The starting design is a nanobody of 124 residues, modelled against adenylate kinase from Bacteroidota. All structures and binding effects described here come from computation, and none has been measured.

Target sequence: MKTFNNIIFIGGIHGVGKSSVCYNICSKLNIHHLSASELIKWDELNEDPKNKKVVDIPDTQKRLIIGLQQAVKDNKHYLLDGHYCLLNNGSEVTHVPLETFKQINPKLLILILGDISEIKDKLEVRDHKRYDVGLLKSLQNEELTYAKHLSKSLGIDLLIGNKDEYSVIMNSLPKFLGEND

Starting nanobody: QVQLQESGGGLVQAGGSLKLSCTASGLTIRNYLMGWFRQIARKKREFVASIIALADDTNYLDSVKGRFIISRDDAKNTLYLQMNSLKPEDTAVYYCAATSVYLPGNPEEVFDYWGQGTQVTVSS

Here is the predicted structure of the unmutated complex.
């Protein structure tokens, strides 16, 4: 089994502005964007792609690892765009398993935080459905708590930013991109 | 240009209270990990309290937990430290600090912006 050594993971809840952060990172640095949801082929698992709940979290994580094995090349660096936490069928906040992160073997963790009211407004416009403020808040808070836990468990740094202030992330990234496999 | 300006220090009797303020310019405190540190004479600067506003996350040094309260006023872009039940060992220069980085390790090393400090003296 090939071990990855060229992945940086970036998380944050839907609507946080992670896409614009990822775009700017990849346009300025020699790092290639990967979407966890595209690697899993998310639309094959759910009838509604706007549904943020995951039906079978262990199966989707196995699909992610298979997708990474197919997409990741040794001579490149990748920014893997995903989530630290997911909602299960009961609308409960659930961690992406530590074993999944061990298999990804990221060099660095990044978390994008955002204003919950702004996120709610963005998601309601984009998805044409109502979102609960309390649930969004719980999901983001648990993303932070779990990302800190992952940083400690994996022995790697965690960088935190938001769509309006991520200059420390941009300034820190080059030192993680200069290493060979 | 980022500036952090502390105020509210002074001389207080043991058992008294003080409220420190830190007004920020050049950054929006809601978007940062904000913290208070203190330096007791001839000792290393030590962590006192921190807050991440976007995630409602606060942390305290064990010896001040229950006595000190970190808070903020986002409209005034001002961070606060309410210090109650003060003891002579709380005597120090108190610093406001900011970072957008969290690393496992020494929290002091990860803070990018620092105020000039404000003296708190607690007499017996």
């Amino acid at each position: 089994m090939k071990t990855f050594n060229n992945i940086i993971f970036i998380g944050g809840i839907h609507g946080v502005g992670k896409s614009s952060v990822c775009y700017n990172i990849c346009s300025k640095l020699n790092i290639h964007h990967l979407s966890a949801s595209e690697l899993i082929k998310w639309d094959e698992l759910n009838e509604d792609p706007k549904n943020k709940k995951v039906v079978d979290i262990p199966d989707t994580q196995k699909r992610l690892i298979i997708g990474l094995q197919q997409a990741v090349k040794d001579n490149k660096h990748y920014l893997l765009d995903g989530h630290y936490c997911l909602l299960n069928n009961g609308s409960e906040v659930t961690h992406v398993p530590l074993e999944t992160f061990k298999q990804i073997n990221p060099k660095l963790l990044i978390l994008i935080l955002g204003d919950i009211s702004e996120i709610k407004d963005k998601l309601e416009v984009r998805d044409h459905k109502r979102y609960d403020v309390g649930l969004l808040k719980s999901l983001q808070n648990e993303e932070l708590t779990y990302a800190k836990h992952l940083s400690k468990s994996l022995g790697i740094d965690l960088l935190i930013g938001n769509k309006d202030e991520y200059s420390v992330i941009m300034n820190s990234l080059p030192k993680f991109l200069g290493e060979n496999d | 240009q980022v500036q952090l300006q502390e105020s509210g220090g002074g001389l207080v009797q043991a058992g008294g209270s003080l409220k420190l303020s830190c007004t920020a310019s050049g950054l929006t405190i809601r978007n940062y990990l904000m913290g208070w540190f203190r330096q007791i004479a001839r000792k290393k600067r030590e962590f006192v309290a921190s807050i991440i506003a976007l995630a409602d996350d606060t942390n305290y040094l064990d010896s001040v937990k229950g006595r000190f309260i970190i808070s903020r006023d986002d409209a005034k872009n001002t961070l606060y430290l309410q210090m109650n039940s003060l003891k002579p060992e709380d005597t120090a220069v108190y610093y406001c600090a900011a970072t957008s980085v969290y690393l496992p390790g020494n929290p002091e090393e990860v803070f990018d912006y620092w105020g000039q400090g404000t003296q708190v003296t607690v007499s017996s």

Residues are numbered sequentially along each chain, without an antibody numbering scheme. The binder's CDR3 runs along a target strand, with Ser100 and Tyr102 making backbone hydrogen bonds to the target's Ile160 and Leu158. CDR2 rests against a helix and the neighboring Leu113, while CDR1 meets the target's loop residues Asp115, Asn162 and Glu165. Each new design is built on the current lead, the best so far, and compared with it.

## Design 1: position 54

Think of valine in place of Leu54 as a predicted downgrade to binding. This CDR2 leucine packs against the target's Leu113, Gly114 and Asn162 and hydrogen-bonds to Gln140 through the backbone. Valine keeps only Leu113, and the binder's Asn31 loses its backbone bond to Asn162. The shorter side chain seems unable to span the site.

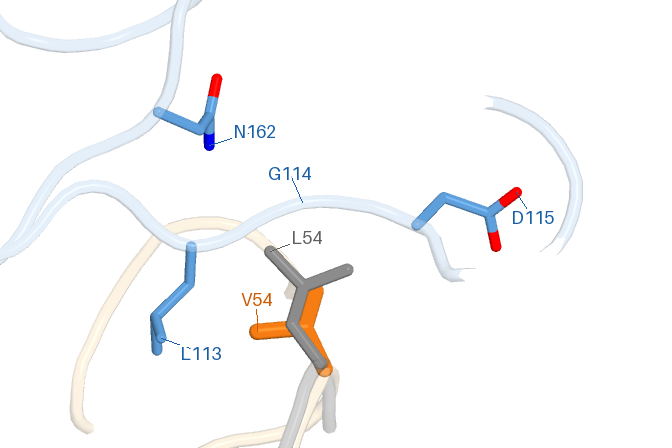
Valine (orange) in place of Leu54 (gray), with target residues Leu113, Gly114, Asp115 and Asn162 in blue. In every panel, a dashed line is a polar contact in that particular model; only those that persist from model to model count as bonds in the text.

## Design 2: position 102

With glutamine in place of Tyr102, modelled binding deteriorates. Tyrosine lies against the target's Lys148, Leu158 and Ile160, whereas glutamine touches only Ile160. The backbone bonds from binder positions 100 and 102 disappear, suggesting that a flexible, polar side chain holds CDR3 poorly against this largely nonpolar patch.

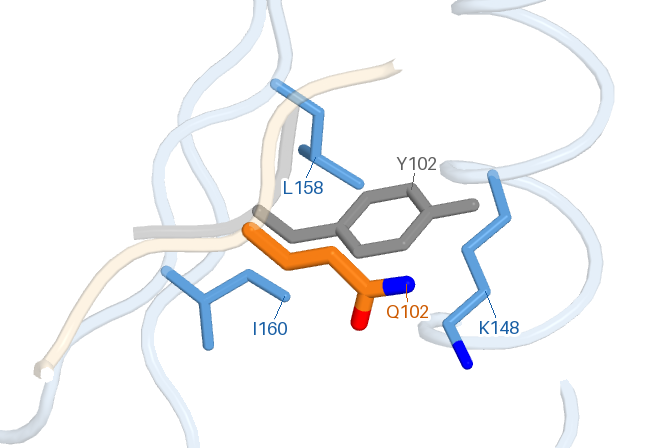
Glutamine in place of Tyr102, with target Lys148, Leu158 and Ile160.

## Design 3: positions 54 and 56

Predicted binding with asparagine in place of Leu54 and tyrosine in place of Asp56 is far worse than that of the current lead. No reliable pose emerges, so the new contacts are unknown. The pair removes both leucine's nonpolar bulk and the charge that pairs with the target's Lys137, and either loss could matter.

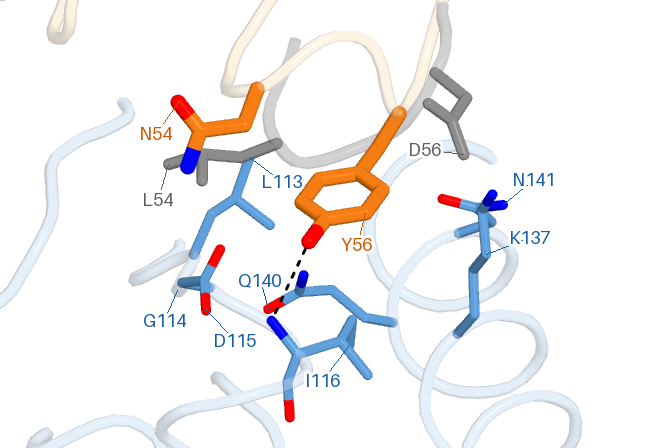
Asparagine in place of Leu54 and tyrosine in place of Asp56, with target residues including Leu113, Lys137 and Gln140.

## Design 4: position 54

With threonine in place of Leu54, affinity is expected to be much lower. Here one substitution is enough to leave the pose uncertain. Threonine is shaped like valine but carries a hydroxyl, so it may be both too short and too polar to replace leucine against the target's Leu113 and Gly114.

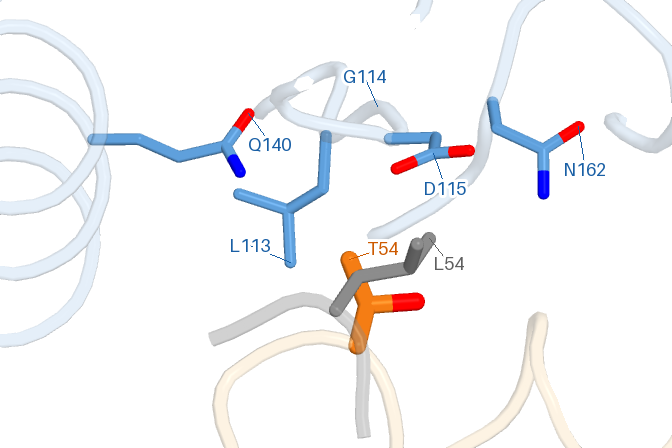
Threonine in place of Leu54, with target Leu113, Gly114, Asp115, Gln140 and Asn162.

## Design 5: position 31

Next comes glutamine in place of Asn31, and the predicted outcome is essentially unchanged affinity. This CDR1 position keeps its packing on the target's Asn162, loses the backbone bond to it, and now reaches Glu165. The loss and gain may cancel.

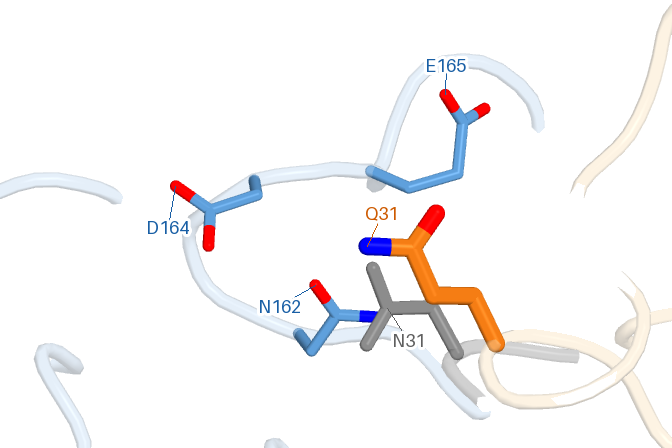
Glutamine in place of Asn31, with target Asn162, Asp164 and Glu165.

## Design 6: position 59

Think of glutamine in place of Asn59 as neutral for predicted binding. Either amide merely grazes the target's Lys148, so lengthening this peripheral CDR2 residue changes little.

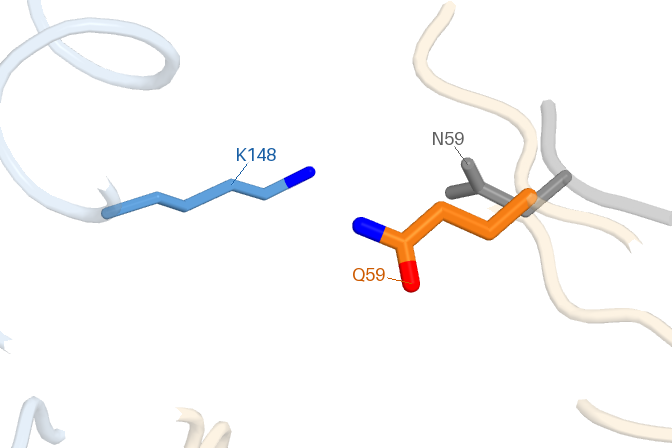
Glutamine in place of Asn59, with target Lys148.

## Design 7: positions 30 and 104

With asparagine in place of Arg30 and arginine in place of Pro104, computed binding stays about the same. Where proline only brushes the target, Arg104 forms a salt bridge with Asp157, hydrogen-bonds to the Gly155 backbone and packs on Gly155 and Ile156. However, position 30 loses its salt bridge to the target's Asp115, and CDR3 loses its backbone bonds to the strand. Gains may offset losses, but neither substitution can be judged alone.

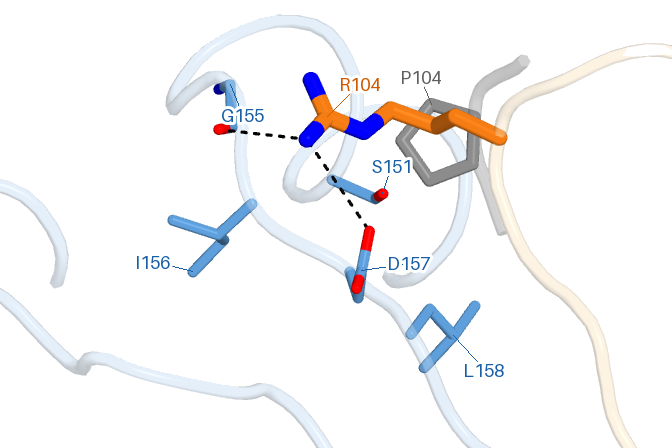
Arginine in place of Pro104, with target residues including Gly155, Ile156 and Asp157.

## Design 8: position 52

Modelled binding with histidine in place of Ile52 is worse than that of the current lead. Isoleucine packs on the target's helical Leu144, while histidine meets Ile160 in a shifted pose. The binder's Tyr32 and Val101 find new packing, but Tyr32 leaves Glu165 and Asn31 loses its backbone bond to Asn162. A polar ring apparently fits this nonpolar spot poorly.

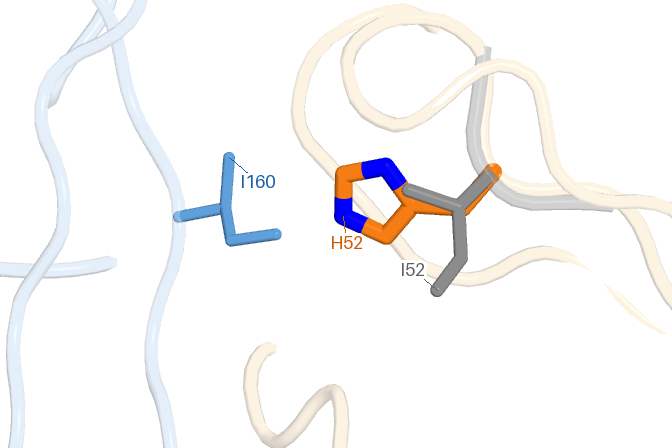
Histidine in place of Ile52, with target Ile160 and the old binder laid onto the new pose.

## Design 9: positions 54 and 103

With phenylalanine in place of Leu54 and proline in place of Leu103, affinity is expected to be lower. Phenylalanine retains leucine's contacts and adds the target's Asp115, while proline largely gives up the packing on Asp157. The binder's Asn31 also changes how it bonds to Asn162. Proline might constrain CDR3, or the ring might crowd its site, and this pairing cannot tell us which.

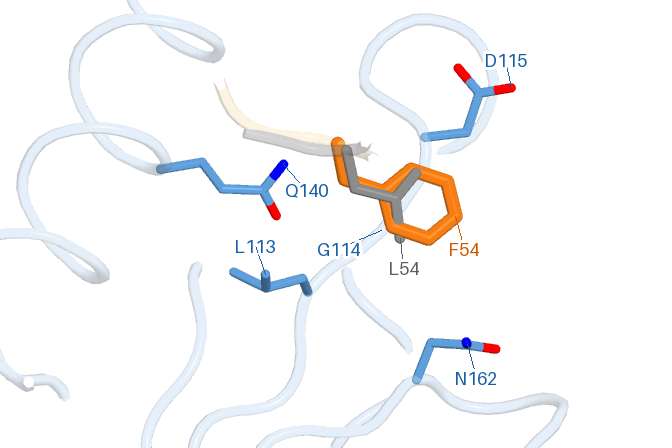
Phenylalanine in place of Leu54, with target Leu113, Gly114, Asp115, Gln140 and Asn162.

## Design 10: positions 30 and 55

This design has histidine in place of Arg30 and tyrosine in place of Ala55, and the predicted outcome is a large loss of affinity. The pose cannot be placed with confidence. Alanine sits just within reach of the target's Leu113, Asn141 and Leu144, where tyrosine may lack room. Design 7 tolerates losing Arg30, which hints at tyrosine as the cause without isolating it.

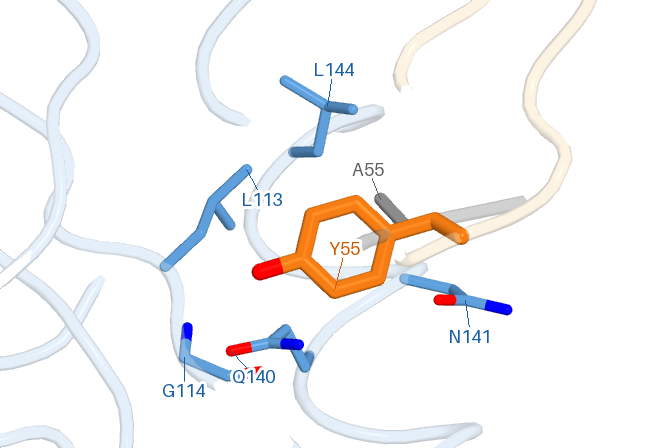
Tyrosine in place of Ala55, laid onto the earlier design's pose, with target residues including Leu113, Asn141 and Leu144.

## Design 11: positions 100 and 103

Think of threonine in place of Ser100, together with serine in place of Leu103, as a predicted upgrade to binding. Threonine preserves the backbone bond to the target's Ile160 and the packing on Val168. Serine hydrogen-bonds to Asp157, a plausibly better match for a carboxylate than leucine's packing. The binder's Val101 and Tyr102 gain contacts with Asp157 and Ser151, respectively, and Asn31 again alters its bond to Asn162. The pair shares the credit, and both substitutions enter the current lead.

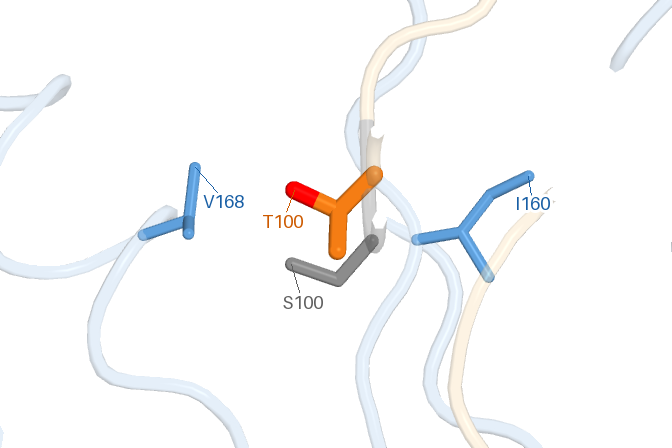
Threonine in place of Ser100, with target Ile160 and Val168.

## Design 12: position 102

With valine in place of Tyr102, modelled binding improves. Valine gives up the target's Ser151 but keeps the packing on Lys148 and Leu158 and the backbone bond to Leu158. Elsewhere, the binder's Thr28 gains hydrogen bonds to Glu165 and Ile52 reaches Ile160, although Asn31 loses its bond to Asn162. Unlike glutamine, valine is nonpolar and favors an extended backbone, which may let the nanobody settle more snugly. Val102 is carried forward.

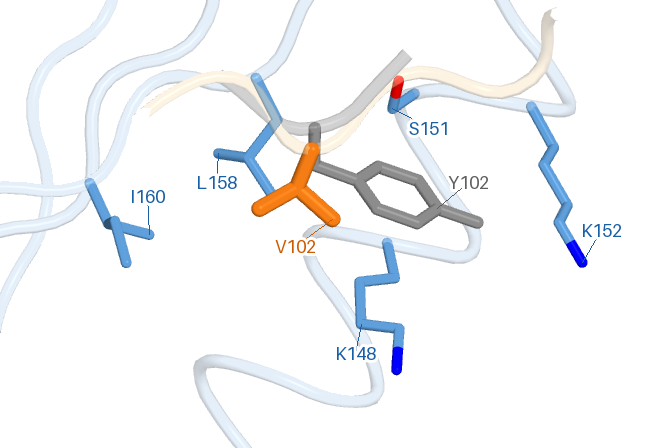
Valine in place of Tyr102, with target residues including Lys148, Ser151 and Leu158.

## Design 13: position 57

Predicted binding with valine in place of Asp57 is far worse than that of the current lead. Valine still packs on the target's Leu144 but cannot form aspartate's salt bridge with Lys148. The binder's Thr28 also lets go of Glu165, and Ala55 of Leu113, while Asn31 regains its bond to Asn162. The charge pair appears to anchor CDR2 to the helix.

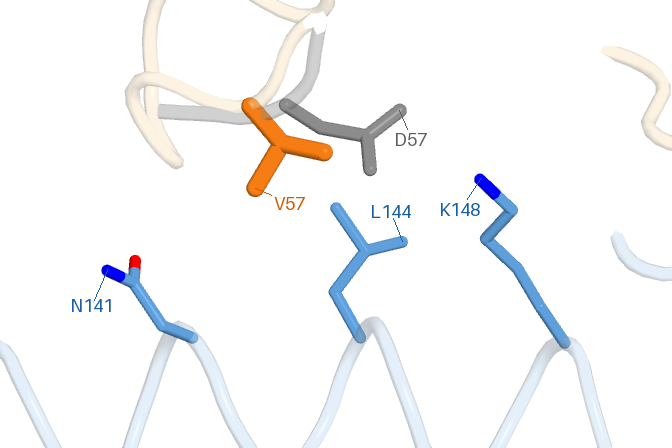
Valine in place of Asp57, with target Asn141, Leu144 and Lys148.

## Design 14: position 103

With valine in place of Ser103, affinity is expected to be lower. The hydrogen bond to the target's Asp157 gives way to simple packing. Since nothing else is substituted, this supports the value of serine's hydroxyl beside the acid.

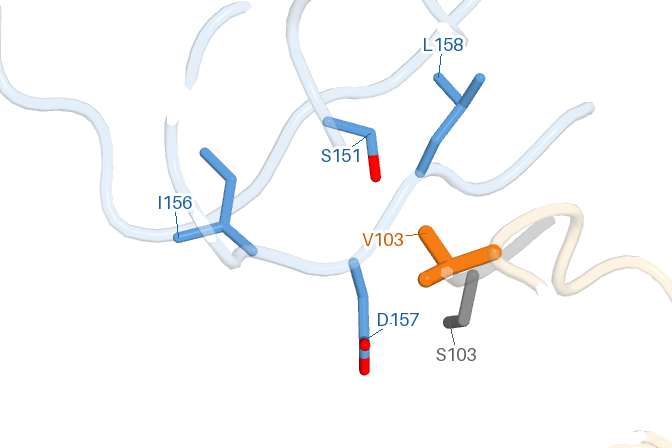
Valine in place of Ser103, with target Ser151, Ile156, Asp157 and Leu158.

## Design 15: position 100

Here valine stands in place of Thr100, and the predicted outcome is a gain of affinity. Both residues make the backbone bond to the target's Ile160 and pack on Ile160 and Val168, so the contacts alone do not explain the gain. A methyl group may simply suit these nonpolar neighbors better than a hydroxyl. Val100 joins the current lead.

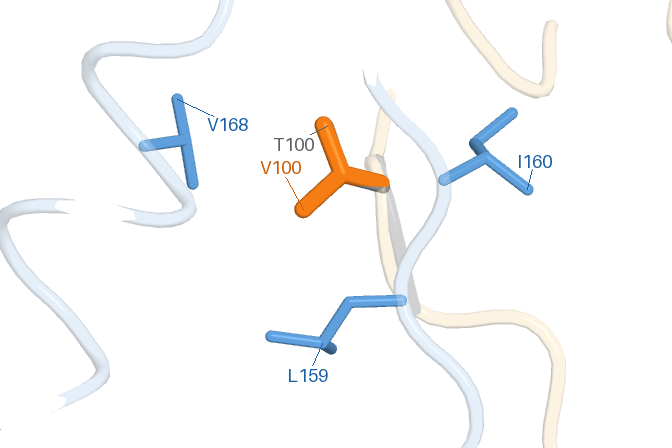
Valine in place of Thr100, with target Leu159, Ile160 and Val168.

## What the target wants

Design 15 is the best overall, carrying valine in place of Ser100, valine in place of Tyr102 and serine in place of Leu103. Its interface is modelled with confidence, and its predicted binding is far better than that of the starting design.

Final nanobody: QVQLQESGGGLVQAGGSLKLSCTASGLTIRNYLMGWFRQIARKKREFVASIIALADDTNYLDSVKGRFIISRDDAKNTLYLQMNSLKPEDTAVYYCAATVVVSPGNPEEVFDYWGQGTQVTVSS

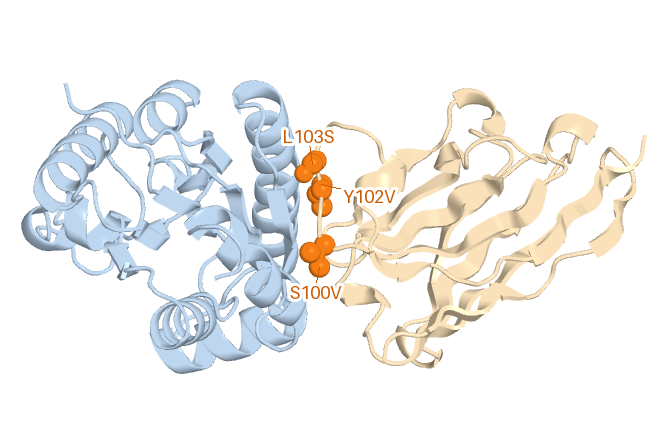
The final complex, with the target in pale blue, the binder in pale orange and the side chains that differ from the start as orange spheres.

The predictions favor a CDR3 that pairs its backbone with the target's Leu158 and Ile160, using compact nonpolar side chains at binder positions 100 and 102 and a small hydrogen-bond donor at 103 for Asp157. In CDR2, they favor keeping isoleucine at 52, leucine at 54 and an acid at 57 opposite the target's Lys148. Ala55 and Asp56 are also worth retaining, though each is changed only as part of a pair. CDR1 supplies polar contacts to the target's Asp115 and Glu165, and binder positions 31 and 59 tolerate a longer amide.

The predictions argue against short or polar residues at binder position 54, histidine at 52, glutamine at 102, and valine at 57 or 103, where the target offers a charged partner.